Designing a minibinder for an Mth938-like protein

An arginine reaches out from a helix of our target, an Mth938-like domain-containing protein, offering a charged tip to pair with and a long stem to lean on. Nearby lie a strand edge and several hydrophobic side chains. Nothing here is measured in a lab: the structures are predicted, and each effect is judged from the computed interface.

The target sequence: MKFSLEQVGGLTIRAYDTGQVTVVIPPWHPLRGVVNIEQDDEGNAEFNDSFIISREHLTADWVPQTYDELQPEHLTTLLAYEPELILLGTGAQLRFPNGETMARIQEAGVGLEVMDTAAACRTFNILVAEGRNVVAALMMI

The starting binder, 65 residues long: ELEELLERAKSFGDRLRVEPKKMENGYSPVTIHIKDKDGEEIEDKGLISDWLLKRLLEHFMKELQ

Modelled complex:
């Protein structure tokens, strides 16, 4: 799947396929050309493992690679980004967090939305285009 | 408001369908079926809030017009 994207000043998802998600880093973004983020001349950064994205942040420093590895602590660390909501992509299939996981994020006053990762990619772009402060934690497809 | 959006979505026929179509309070598992202008069928699945479902429906209906 490739997205037709209108640049809005933040990071967006350009495409996804099995085992790969491609992010666009716009020319004026602080992360454009940063040496510890592998990216091409057009600002495309490719991810083959779980990663975190928001309008401003991009990192593969996120522990769970599959849903079965997910612990509530892996989501509560995302609160340091001070998001309005967390968007969890559970991989190729939708997987349901247990009630403890849901409750811990909601107790912090932060929304938690859970989708299969392909749906989460599309939803992330929609929410960013609306100017929402969303942090997406995406497990690979 | 969400019920109104779900009713409006029915006018798109096979191009936009939501399963389940009625949300319970809080979060509900949903599948959103979308057939884009190129005929490609997309299936988005989630355990999502009424708030997010409303935004997704507004987006898809605007895109499909």

The binder's third strand makes backbone hydrogen bonds to target V114 and D116. Its second strand meets target F96, and its second helix lies along the target helix bearing that arginine, R122. Each trial mutates the working design, meaning the best so far.

D44W appears to have no effect on predicted binding. In the third strand, aspartate's salt bridge to target R122 gives way to a tryptophan that rests against target M115 and hydrogen bonds to T123 and the A119 backbone. These gains may offset the bridge and the contacts lost elsewhere. The aspartate stays.

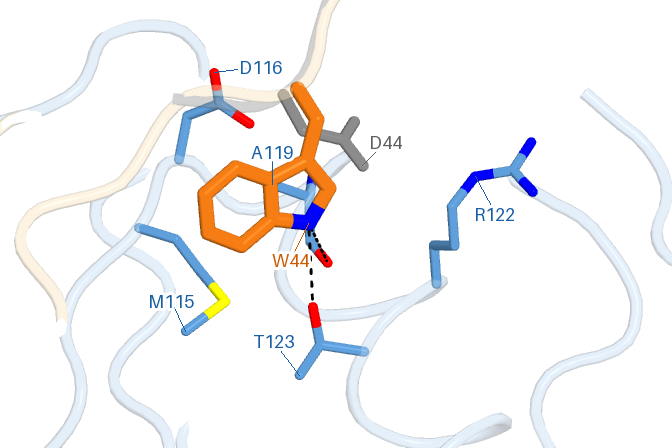
D44W near target M115, A119, R122 and T123, with the old side chain gray, the new orange and the target blue. Each close-up shows one of several predicted models, with close polar atoms joined by dashes; a bond that most other predictions lack is treated as absent in the text.

With I42F, predicted affinity rises. This third-strand position keeps its contact with target R122 and now also reaches M1, so the broader aromatic ring probably covers more surface. F42 joins the working design.

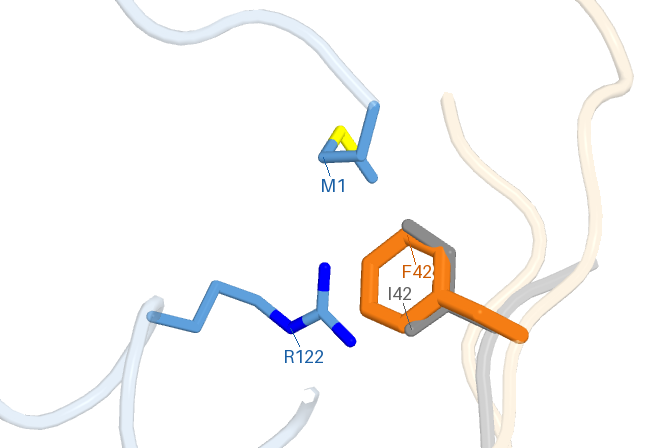
I42F beside target M1 and R122.

L56Q leaves modelled binding about unchanged. In the second helix, leucine's packing against target T123 becomes a hydrogen bond from glutamine. Threonine has both a methyl and a hydroxyl, which may let it accept either partner. L56 stays.

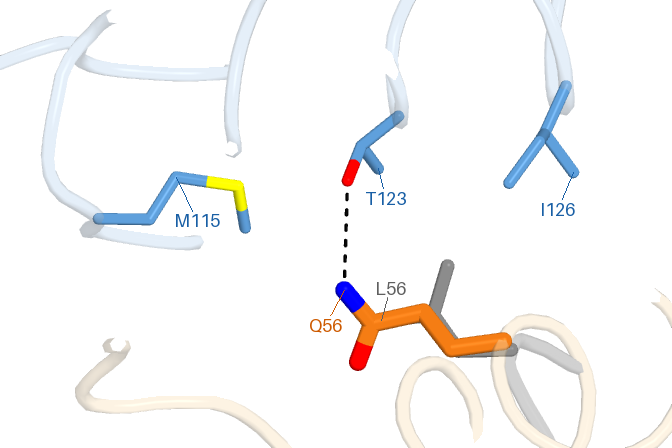
L56Q near target M115, T123 and I126.

Computed affinity after K45Y stands far below that of the working design. Tyrosine still touches target L94 and adds packing against D116, but the hydrogen bonds from this residue's backbone to D116 vanish. The ring probably disturbs the strand pairing, and the mutation is dropped.

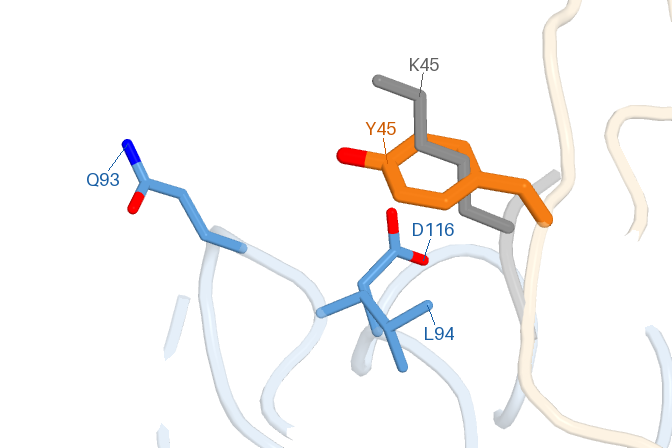
K45Y with target Q93, L94 and D116.

R55Q appears to make no difference to predicted binding. The binder's helical arginine forms a salt bridge with target E130 but sits close to the positive R132, while glutamine makes no lasting contact. Losing an attraction and a repulsion together may even out. R55 remains.

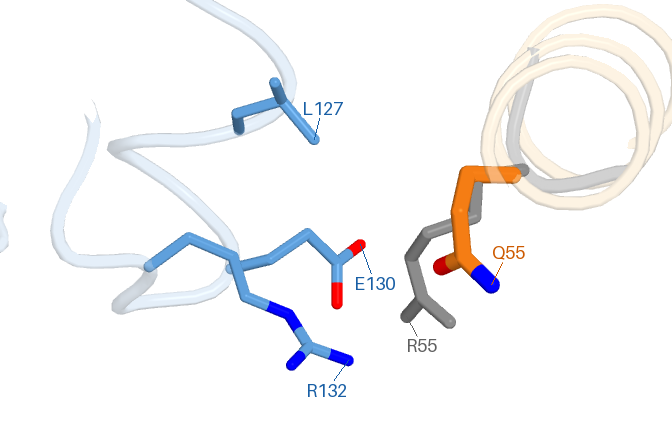
R55Q near target E130 and R132.

With E43D, predicted affinity stays where it was. Both acids only graze target D116 from the third strand, so shortening the side chain has little to disturb. The working design keeps E43.

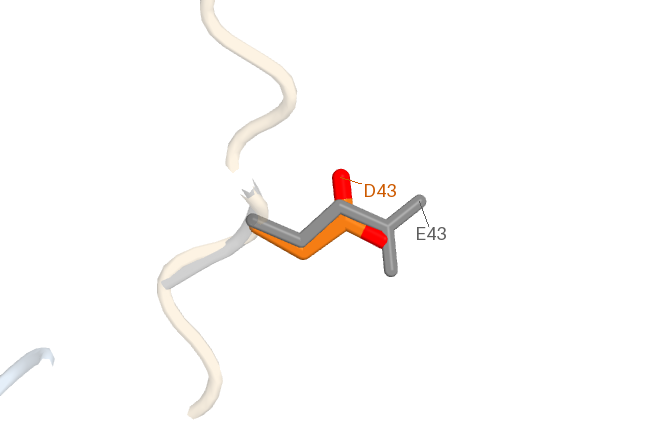
E43D, with no target residue close enough to draw.

G46V weakens modelled binding. Glycine only brushes the target, whereas valine presses against target M115. Binder K45 loses a hydrogen bond to target D116, and binder Y27 loses its bond to the target L112 backbone. A branched side chain may wedge the paired strands apart, and glycine is retained.

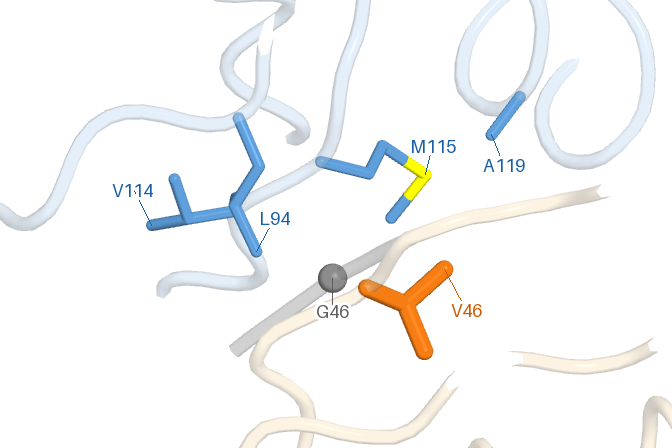
G46V among target L94, V114 and M115.

Expected affinity after I48V is below that of the working design. Both residues pack against target M115 from the end of the third strand, and the contacts do not explain why one carbon fewer matters. I48 stays.

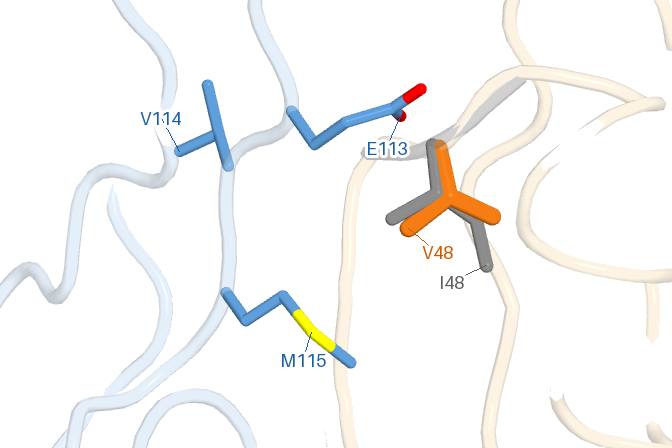
I48V beside target E113, V114 and M115.

E43R appears to have no effect on computed binding and is set aside. Arginine, like both acids before it, hardly meets target D116. Indifference even to a charge reversal suggests that this side chain lies outside the useful interface.

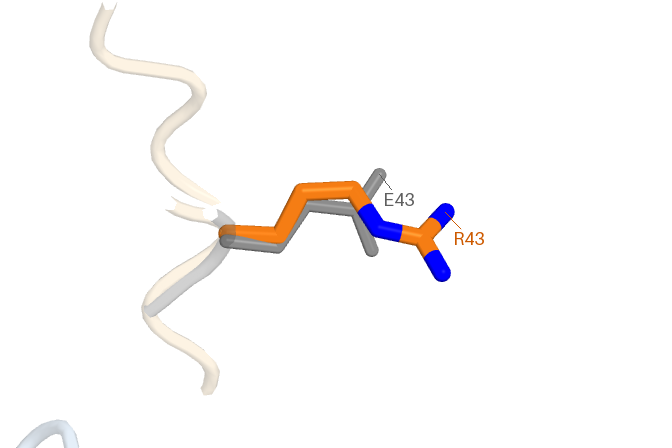
E43R, with no target residue near enough to show.

With R55N, modelled affinity holds steady. Asparagine replaces the salt bridge to target E130 with a hydrogen bond and removes the like charge near R132, while binder F60 picks up target I126. As with glutamine, the positive charge seems dispensable, but nothing is gained and R55 stays.

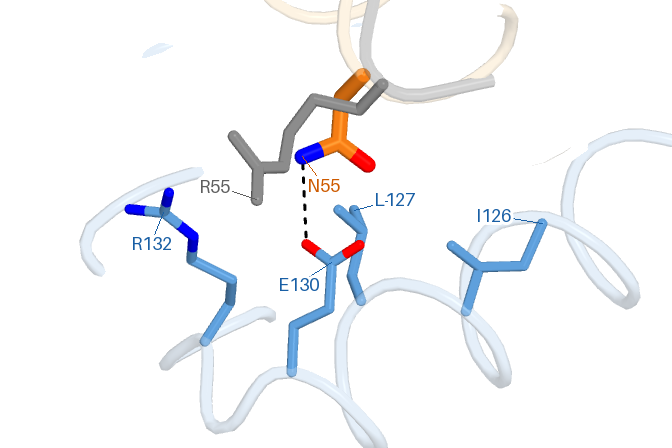
R55N near target I126, E130 and R132.

P29V strengthens predicted binding. Both residues sit against target F96, and binder I48 loses its packing on target M115, so the contacts offer no clear reason. One possibility is that valine, with its branched shape and available backbone NH, suits the second strand better than proline. V29 joins F42 in the working design.

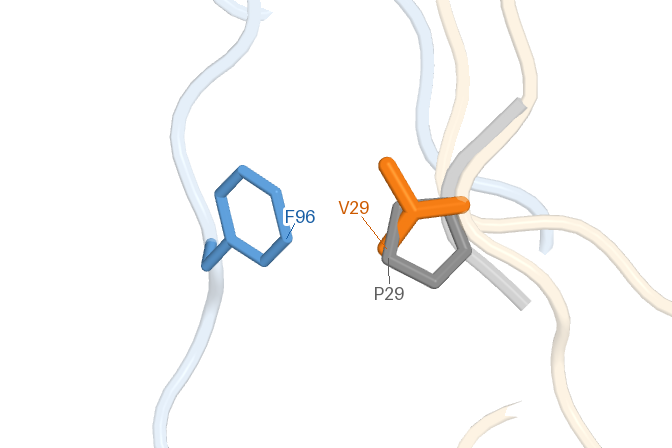
P29V beside target F96.

Computed affinity after I48H falls short of the new working design. Histidine packs against target M115, which isoleucine now only skims. However, binder K45 loses a bond to target D116, and binder Y27 switches its hydrogen bond from target L112 to P97. The ring may nudge the binder into a poorer seat, and it is not kept.

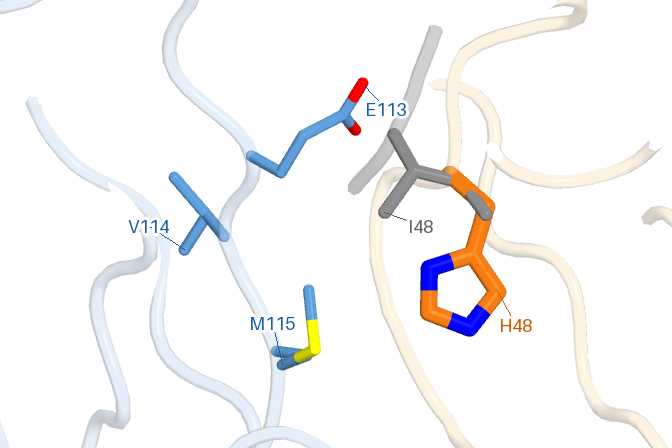
I48H next to target E113, V114 and M115.

E40F appears to leave predicted binding as it is. This third-strand glutamate scarcely reaches target M1, and phenylalanine finds no steady partner. The position is probably too remote for a hydrophobic ring to help, and E40 remains.

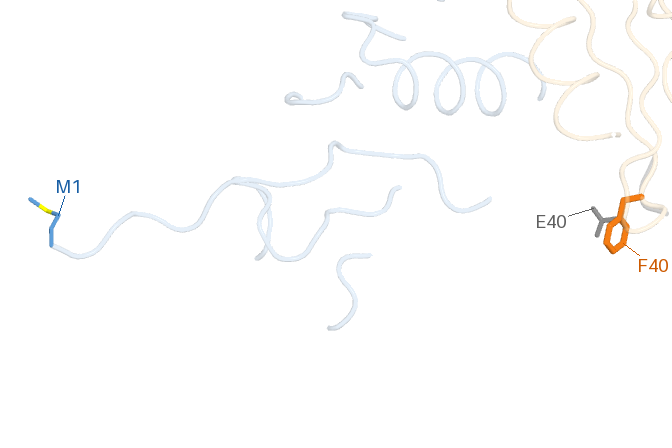
E40F near target M1.

With S49R, expected affinity stays about the same. In the loop before the second helix, arginine keeps the backbone hydrogen bond to target E113 and replaces serine's side-chain bond with a salt bridge. Binder W51 also gains a bond to E113. The cost of pinning down a flexible, solvated side chain may cancel these gains. S49 stays.

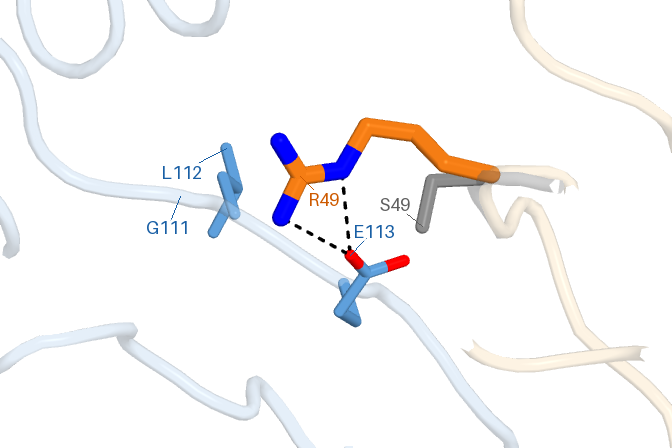
S49R with target G111, L112 and E113.

Y27T weakens computed binding. From the second strand, tyrosine packs against target M102 and L112 and hydrogen bonds to the L112 backbone. Threonine does none of this and merely grazes target F96. It seems too short for the job, despite new contacts elsewhere, and Y27 is retained.

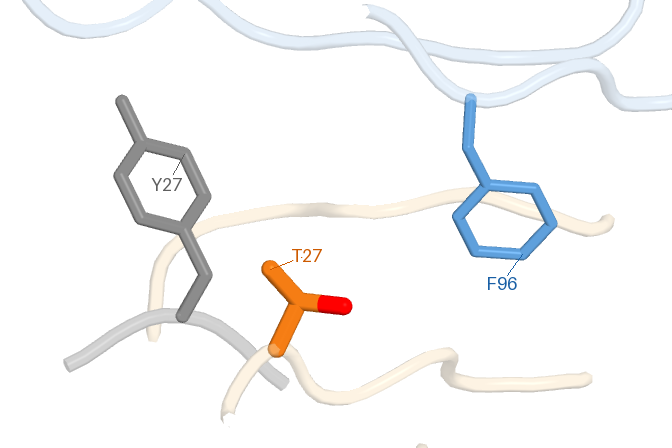
Y27T near target F96, with the old binder laid onto the new pose.

Predicted affinity after F42Y stands level with that of the working design. Tyrosine keeps target R122 but loses M1. That suggests the earlier gain here owes more to an aromatic ring against the arginine than to reaching M1. F42 stays.

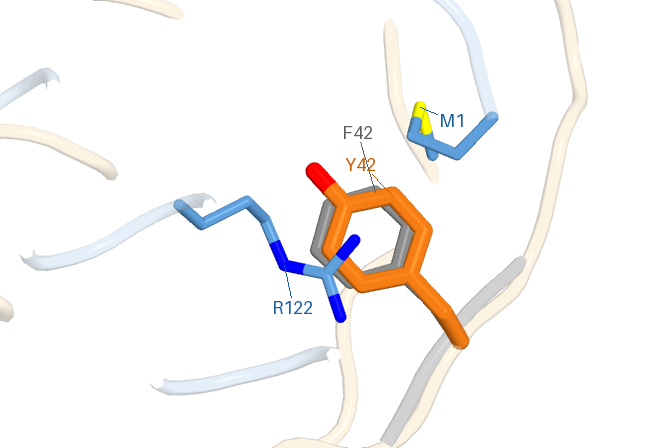
F42Y beside target M1 and R122.

D44L appears to impair modelled binding and is dropped. Leucine still packs against target A119 and R122 but cannot form the salt bridge, and binder Y27 and K45 each lose a hydrogen bond. Since tryptophan gives up the same bridge without penalty, the likelier problem is that leucine supplies no polar contact in its place.

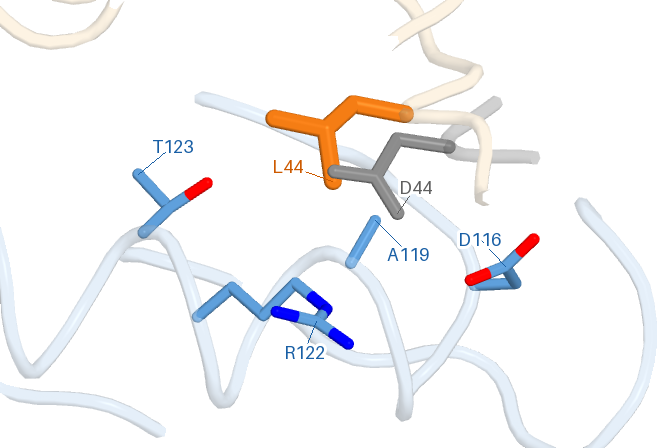
D44L among target D116, A119, R122 and T123.

With L52H, predicted affinity falls sharply. Leucine in the second helix nestles among target E113, T123 and L127. Histidine hydrogen bonds to E113 but lets go of the other two, and binder W51 and L56 lose packing as well. One polar bond seems a poor trade for this hydrophobic cluster. L52 stays.

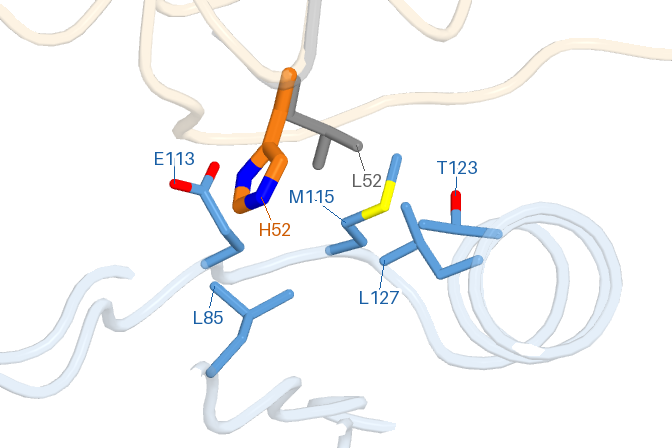
L52H with target L85, E113, T123 and L127.

L52M leaves computed binding essentially unchanged. Methionine preserves leucine's packing against target E113, T123 and L127, supporting the idea that this spot needs nonpolar filling. With no advantage, it is not adopted.

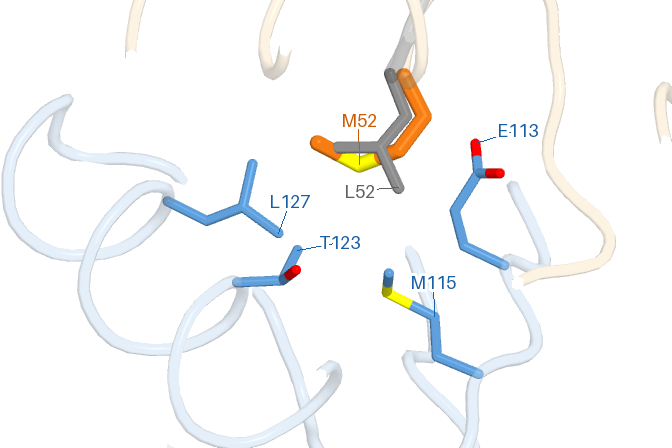
L52M among target E113, T123 and L127.

The best design carries I42F+P29V and is predicted to bind far better than the starting binder.

Its sequence: ELEELLERAKSFGDRLRVEPKKMENGYSVVTIHIKDKDGEEFEDKGLISDWLLKRLLEHFMKELQ

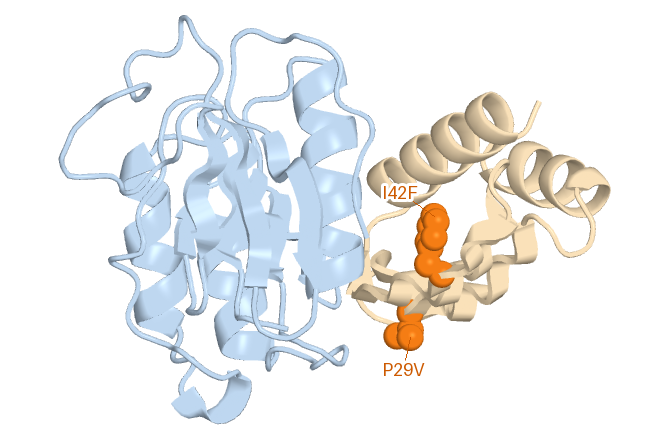
The final complex, with the target pale blue, the binder pale orange and the side chains from I42F+P29V as orange spheres.

For this target, the predictions favor a binder strand that pairs closely with the target, with the backbones of binder K45 and L47 bonded to target D116 and V114. Along that binder strand they prefer glycine at 46 and isoleucine at 48, and disfavor tyrosine at 45, valine at 46, and valine or histidine at 48. Facing target R122, they favor an aromatic ring at binder position 42 and a side chain capable of polar contacts at 44, where aspartate and tryptophan both outdo leucine.

On either flank, the favored binder has tyrosine at 27 to reach target M102 and L112, valine at 29 against target F96, and leucine or methionine at 52 against target T123 and L127. Shortening 27 to threonine or putting histidine at 52 is best avoided. Binder positions 40, 43, 49, 55 and 56 accept the substitutions tried without benefit, so the predictions put more weight on strand pairing and well-fitted packing than on extra salt bridges.